Exploring a minibinder's interface with a PilZ domain protein

The target is a PilZ domain-containing protein from Halobacillus, and the sequence used here may cover just one domain of it.

Target sequence: MMRYRRHETLRYRFDEPVEAKYRIVKVGGRTIQSSLGNAHIIDLSPGGMKLSTDMNISLEKKVQFFVQTTLAGKEIEVTANGVWCKKVHGNYHYGLDFLEDYDQDVVTALKTFRKHYNNKTS

The binding site spans several strands and their neighboring loops. A 67-residue minibinder meets it mainly through its second helix and the loop leading into that helix.

Starting binder: EEEEESFSPEQLIEGAYKKLVDEGFIKPDPDKSKETRARNILQLLDQIRYFGVSTSILRRAVREYLQ

Co-folded model of the target and the binder:
Amino acid sequence: MMRYRRHETLRYRFDEPVEAKYRIVKVGGRTIQSSLGNAHIIDLSPGGMKLSTDMNISLEKKVQFFVQTTLAGKEIEVTANGVWCKKVHGNYHYGLDFLEDYDQDVVTALKTFRKHYNNKTS
Amino acid sequence: EEEEESFSPEQLIEGAYKKLVDEGFIKPDPDKSKETRARNILQLLDQIRYFGVSTSILRRAVREYLQ
Repeated sequence: MMRYRRHETLRYRFDEPVEAKYRIVKVGGRTIQSSLGNAHIIDLSPGGMKLSTDMNISLEKKVQFFVQTTLAGKEIEVTANGVWCKKVHGNYHYGLDFLEDYDQDVVTALKTFRKHYNNKTS
Repeated sequence: EEEEESFSPEQLIEGAYKKLVDEGFIKPDPDKSKETRARNILQLLDQIRYFGVSTSILRRAVREYLQ
């Protein structure tokens, strides 16, 4: 349990969920093709994200997600393992653990986003 | 050889959705609208063709249903 914690000190929970597109790219180790669907990013860290979508995707087999979004003018594209799923208000939240080290891209985008957000609120 | 009966868009969508559930790609979701379920099928069309159902037929059925 404790080994799977993301970079908690850099985790950012958005006041308004960020629009994203997603698709499923692997199920049970087999690469599949699927089209982009709509999703929202609830929180984001260098090691993962919480993603909201309207499809009840089974995680019984190992599932990999592809997610793309634009945050503070920067395009972010990640591939991640689906770790958990929870039904929330008629949608499904997925805990996603990134497959690669996206640390620099995500940290840079969050840093820029937080500067713009803080400037507007002050 | 199978004799093909006429299927309504609703019947095709419901059958495709059930196949995705039976094959373990998605779980049942009775709280979702039929429109949402139809859109979910479009995302996973390639998986449905493994069940012997034409993707062009399903795509047309979804299009007609969502009109």

All structures and outcomes here come from computation, with nothing measured by experiment. Each trial alters the best design so far, called the template, and every changed residue belongs to the binder.

In the binder's loop, F25 rests against target V27 and forms a backbone hydrogen bond with target S58. Would you expect F25→R to loosen the binder's hold? Yes, the predicted hold is far looser, and no reliable bound arrangement emerges. A charged side chain probably suits this nonpolar patch poorly. The starting design remains the template.

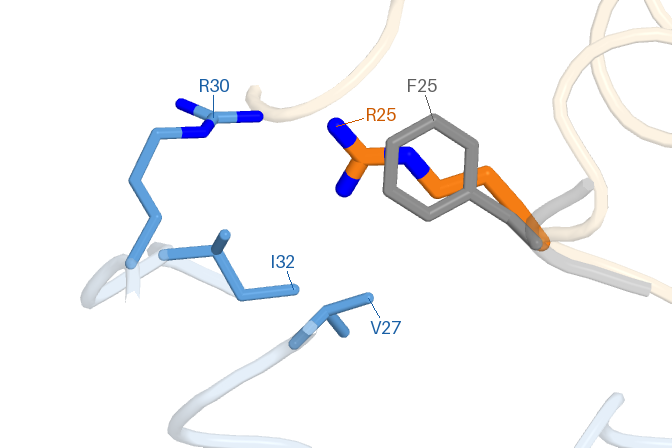
F25→R overlaid on the template's pose near target V27, R30 and I32, with the old side chain gray, the new one orange and target residues blue. In every panel, a dashed line is a polar contact in that particular model; the description keeps to bonds found in a majority of the models.

K19, in the first helix, has no lasting target contact, while K32, in the loop, touches target D54 and hydrogen-bonds to target N91 and the G90 backbone. Does K19→I/K32→T improve the fit? Yes, predicted binding improves. I19 stays out of the interface, but T32 hydrogen-bonds to target Y92. Binder D29 also gains a salt bridge to target K87, and F25 now reaches target I32. A short polar residue may help organize the loop, though neither change is tested alone. Both enter the template.

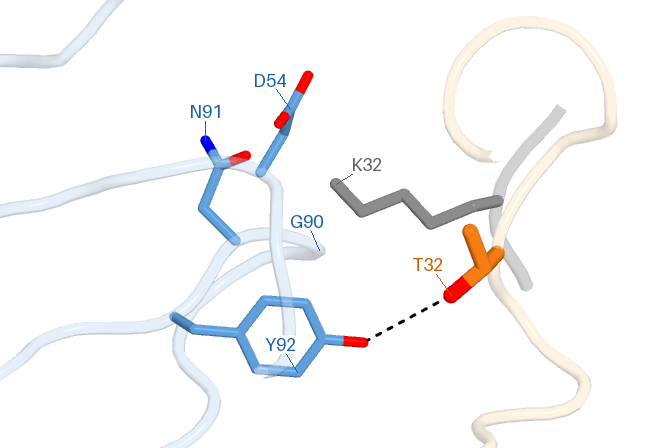
K32→T beside target D54, G90, N91 and Y92.

Besides T32's bond to target Y92, the template has N40, in the second helix, hydrogen-bonding to target D54 and leaning on M55. Suppose someone claims T32→L/N40→V makes a better binder. Do you agree? The prediction disagrees: it binds far worse. L32 only grazes the target, and V40 keeps just the contact with target M55. These nonpolar side chains cannot make the original hydrogen bonds, which may explain the drop.

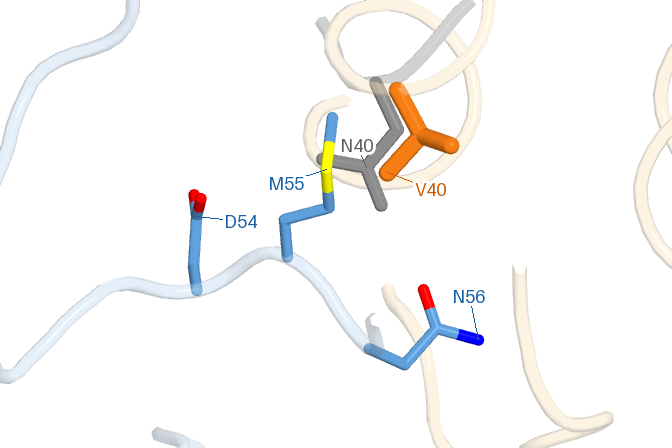
N40→V beside target D54, M55 and N56.

One helical turn beyond N40, L44 also lies against target M55. Does N40→D/L44→S bind more tightly than the template? No, it is predicted to bind far less tightly, with no dependable placement on the target. D40 would bring a negative charge near target D54, and S44 would offer the methionine little nonpolar surface. Either could be responsible.

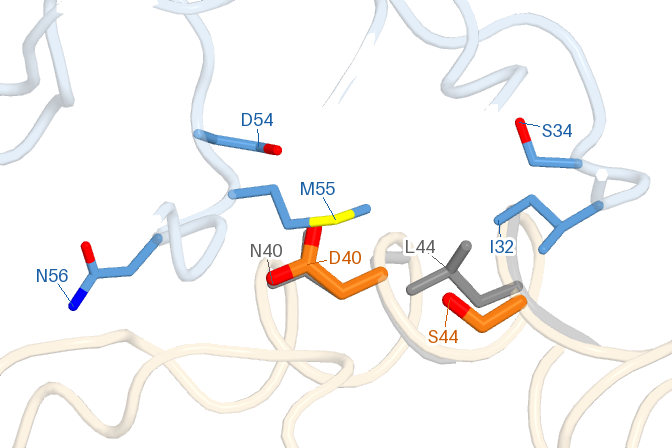
N40→D/L44→S overlaid on the template's pose near target S34, D54 and M55.

At the end of the second helix, Q47 touches target I32 and hydrogen-bonds to the backbone of target Q33. Would you expect Q47→V to loosen the hold? Yes, the modelled hold loosens. Valine still meets target I32 but has no amide to offer the backbone, so that hydrogen bond probably matters.

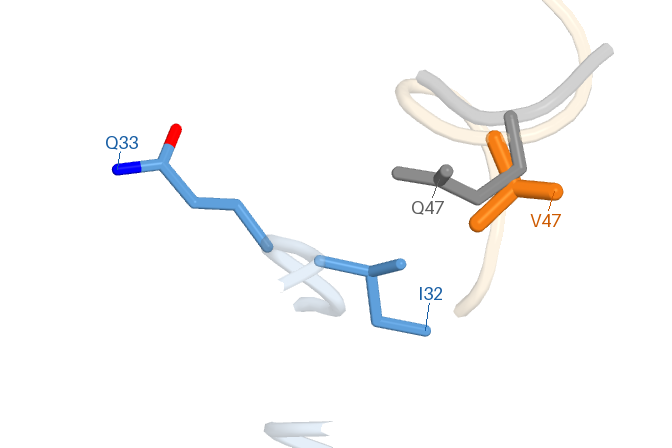
Q47→V beside target I32 and Q33.

In the loop, D29 forms a salt bridge with target K87 and a hydrogen bond with target Y92. Does D29→E improve complementarity? No, predicted binding worsens. E29 keeps the salt bridge, but both it and binder T32 lose their bonds to target Y92. The charge is the same, so the extra carbon likely upsets the local geometry.

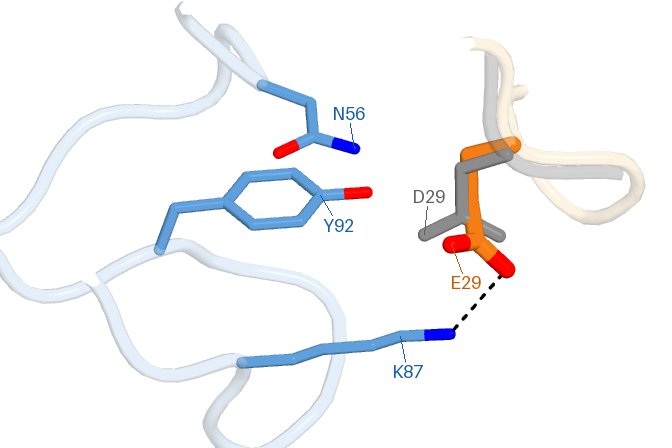
D29→E beside target N56, K87 and Y92.

The loop's I26 sits against target M55. Q43, in the second helix, nestles among target Y22, L36, G37 and M55, hydrogen-bonding to Y22 and, backbone to backbone, to S35. Would you agree that I26→P/Q43→R makes a better binder? The model disagrees, predicting far worse binding and no convincing complex. Proline may distort the loop, or arginine may overfill the space around position 43.

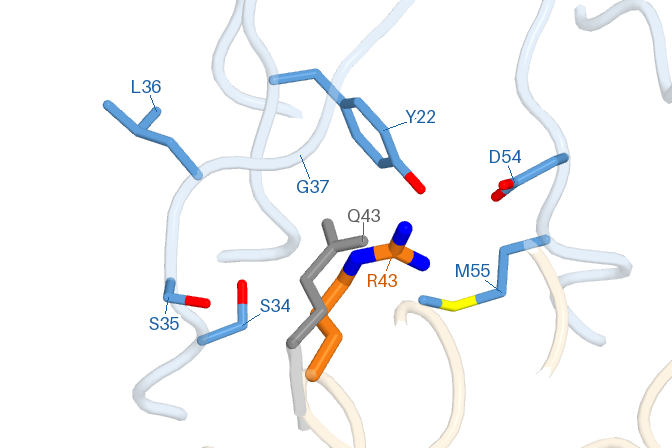
Q43→R overlaid on the template's pose near target Y22, S35, G37 and M55.

Return to Q47, which touches target I32 and bonds to the Q33 backbone. Does Q47→K bind more tightly? No, less tightly, by prediction. Lysine preserves the contact with target I32 but loses the hydrogen bond, as valine does. Being long and polar is apparently not enough to replace the amide.

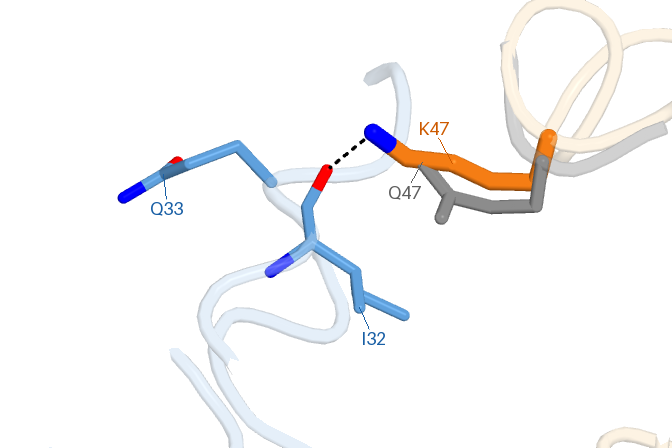
Q47→K beside target I32 and Q33.

The loop's K27 binds target N56 through its backbone and touches target S58, while Q43 hydrogen-bonds to target Y22. Would you expect K27→M/Q43→M to loosen the hold? Yes, the computed hold is much looser. Both methionines keep the backbone bonds and touch additional target residues, but the bonds from positions 43 and 32 to target Y22 and Y92 vanish, as does I26's contact with target M55. Added nonpolar contact seems a poor trade for these, although the two changes cannot be separated.

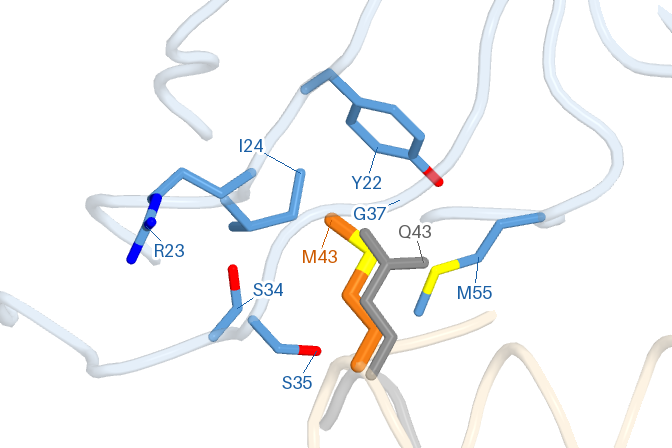
Q43→M beside target Y22, R23, S34, G37 and M55.

I26 lies against target M55, whereas D46, in the second helix, only brushes target Q33. Does I26→W/D46→N improve the fit? No, predicted binding is far worse, and the binder finds no trustworthy position. Tryptophan may be too bulky beside the methionine, but an effect of N46 cannot be excluded.

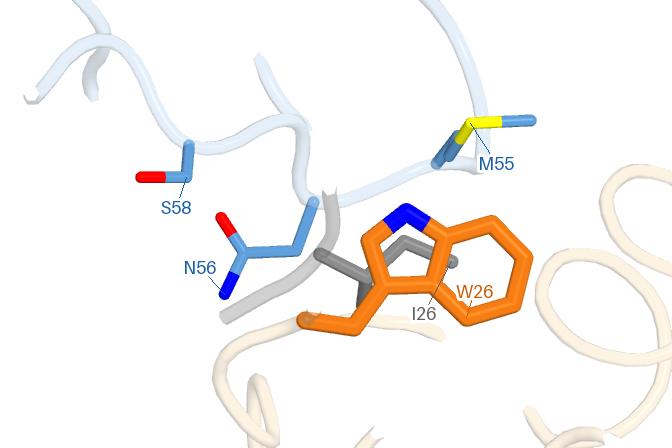
I26→W overlaid on the template's pose near target M55, N56 and S58.

F25 now touches both V27 and I32 of the target and keeps its backbone bond to target S58. If someone claims F25→I is the better binder, do you agree? The prediction agrees: it binds better. I25 gives up target V27 but retains I32 and the backbone bond. Meanwhile, binder Q43 gains hydrogen bonds with target Y22 and S35, and L44 reaches target S34. A smaller nonpolar side chain may let the helix settle more snugly. This change joins the template.

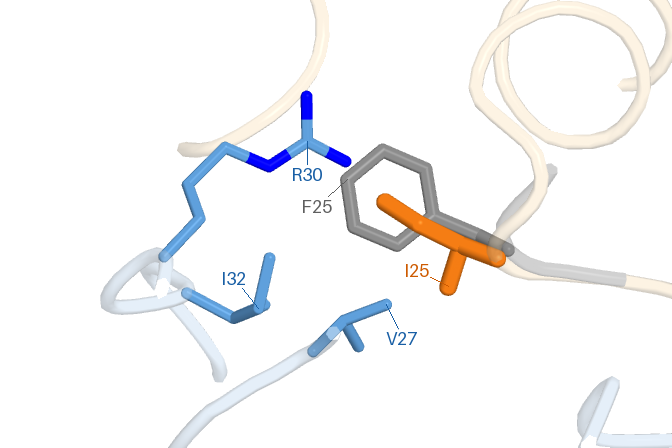
F25→I beside target V27, R30 and I32.

In this template, Q47 touches target I32 and Q33 and still bonds to the Q33 backbone. Does Q47→V bind more tightly in this setting? No, predicted binding is weaker. V47 meets target I32 and S34, but the hydrogen bond disappears, along with some of what Q43 and L44 have just gained. The glutamine may help seat its helical neighbors.

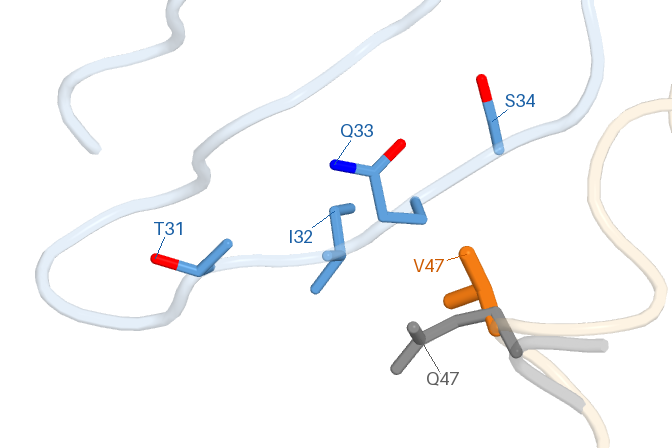
Q47→V beside target T31, I32, Q33 and S34.

E1, at the binder's tip, makes no persistent target contact, unlike Q47 beside target I32 and Q33. Would you expect E1→Q/Q47→V to loosen the hold? Yes, the predicted hold loosens. Q1 stays clear of the target, V47 touches only target I32, and the same neighboring contacts are lost. Since valine alone gives a similar outcome, it is the likely cause.

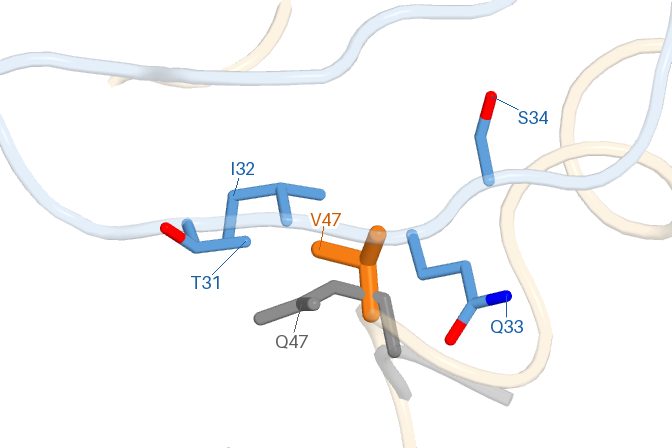
Q47→V beside target T31, I32, Q33 and S34.

I25 rests on target I32 and bonds through its backbone to target S58. Does I25→R improve complementarity? No, modelled binding is far worse, with no credible bound arrangement. Arginine has now fared badly in place of both phenylalanine and isoleucine, suggesting a need for nonpolar character. The positive charge of nearby target R30 may add to the difficulty.

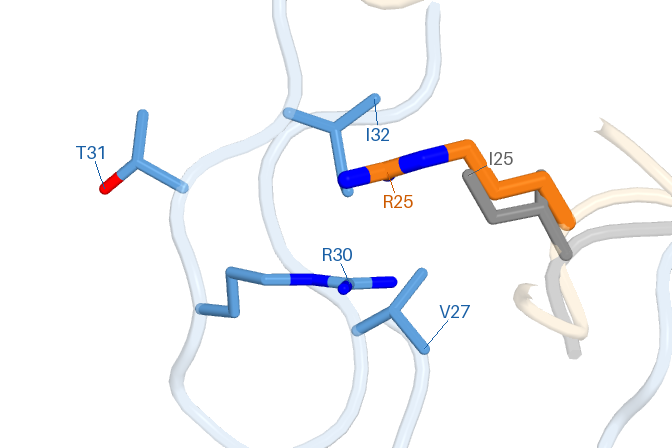
I25→R overlaid on the template's pose near target V27, R30 and I32.

N40 hydrogen-bonds to target D54 and Q43 to target Y22 and S35, and both touch target M55. Would you accept the claim that N40→I/Q43→F binds better? The prediction rejects it: binding is far worse. F43 spreads across more of the target, reaching R23 and I24, but neither new side chain can make the original hydrogen bonds. Binder I26 and L44 also lose target M55. Greater coverage apparently cannot offset these losses, whichever change matters more.

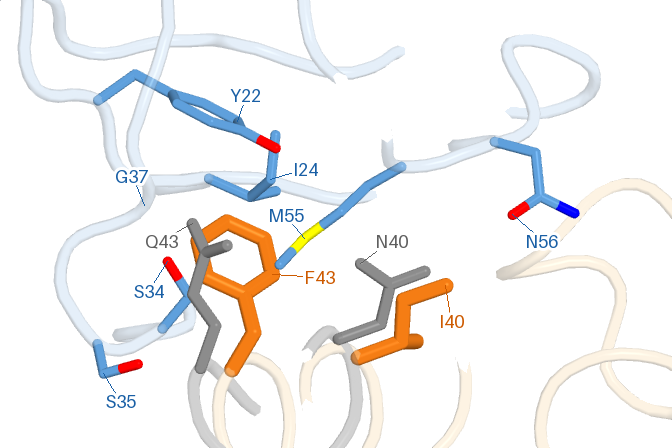
N40→I/Q43→F beside target Y22, I24, S35 and M55.

I48, just past the second helix, has no regular contact with the target. Does I48→L bind more tightly? No, it is predicted to bind about as tightly. L48 also stays away, and a few contacts shift elsewhere with no clear net effect. A similar side chain off the interface plausibly matters little, and the template keeps I48.

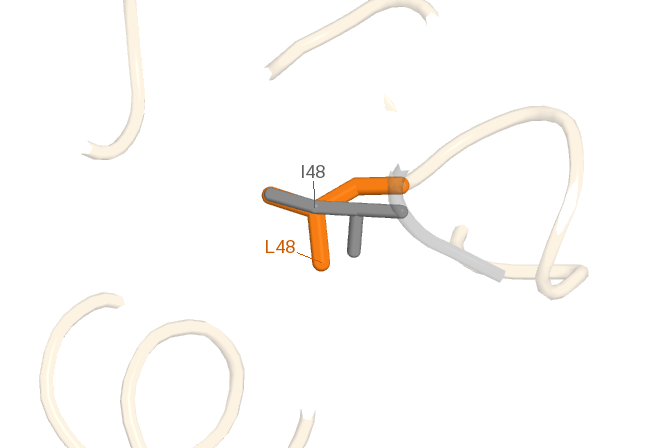
I48→L, with no target residue close enough to be drawn.

D46 only skims target Q33. Would you expect D46→E to loosen the hold? No, the predicted hold is essentially unchanged. E46 makes the same glancing contact, so this edge position probably has room for either acid. D46 stays.

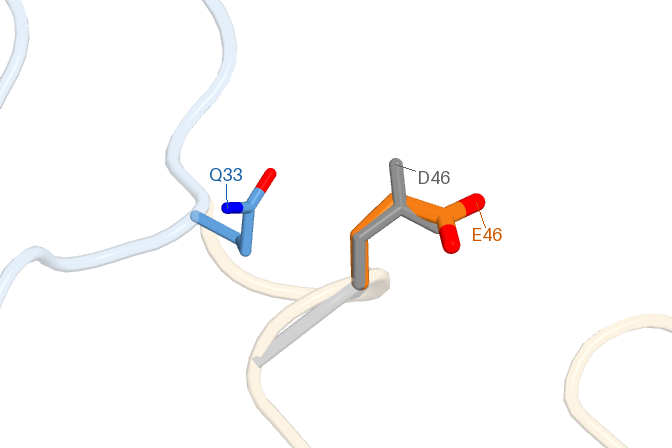
D46→E beside target Q33.

D29 pairs with target K87 and hydrogen-bonds to target Y92. Does D29→Q improve the fit? No, computed binding worsens. Q29 trades those bonds for ones to the backbone of target D54 and N56. Binder D31 also loses its salt bridge to target K87, and N40 its bond to target D54. Taken with the glutamate result, this suggests that aspartate's short reach matters, perhaps along with its charge.

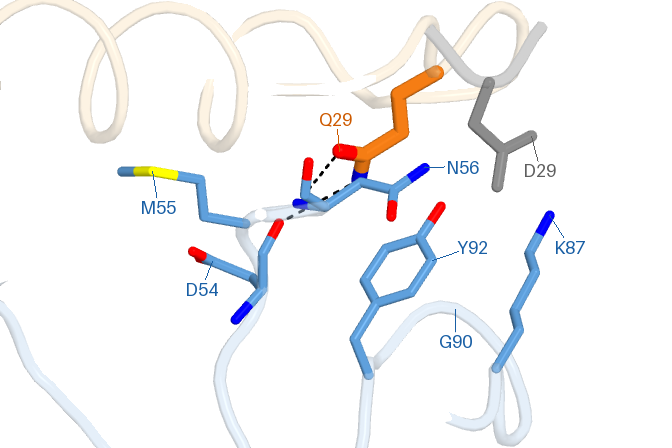
D29→Q beside target D54, N56, K87 and Y92.

The best design overall carries K19→I/F25→I/K32→T. It is predicted to bind far better than the starting design, with a confidently modelled interface.

Final binder: EEEEESFSPEQLIEGAYKILVDEGIIKPDPDTSKETRARNILQLLDQIRYFGVSTSILRRAVREYLQ

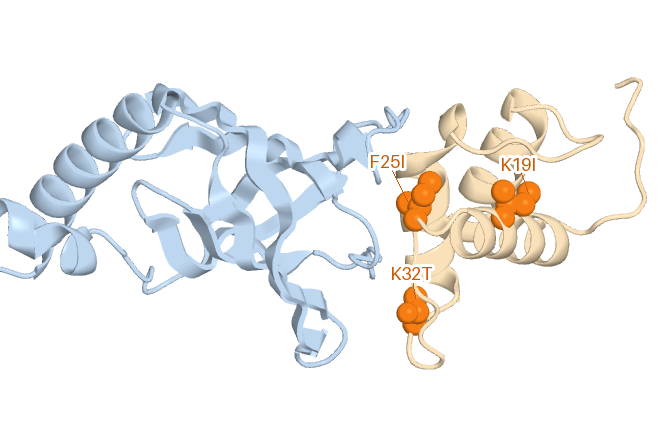
The whole final complex, with the target pale blue, the binder pale orange and side chains that differ from the start shown as orange spheres.

For this target, the predictions favor a binder loop that makes backbone bonds to target N56 and S58, with a compact nonpolar residue at 25 against target I32. They favor aspartate at 29 for target K87 and Y92, and glutamine at 47 for the target Q33 backbone. Judging only from paired changes, they also favor threonine at 32, amides at 40 and 43 facing target D54 and Y22, and medium-sized nonpolar residues at 26 and 44 around target M55. Binder D31 and R39 supply salt bridges to target K87 and D54 but go untested, while 46 and 48 tolerate conservative changes. The predictions argue against arginine at 25, a longer side chain at 29, and giving up well-placed hydrogen bonds for extra nonpolar surface.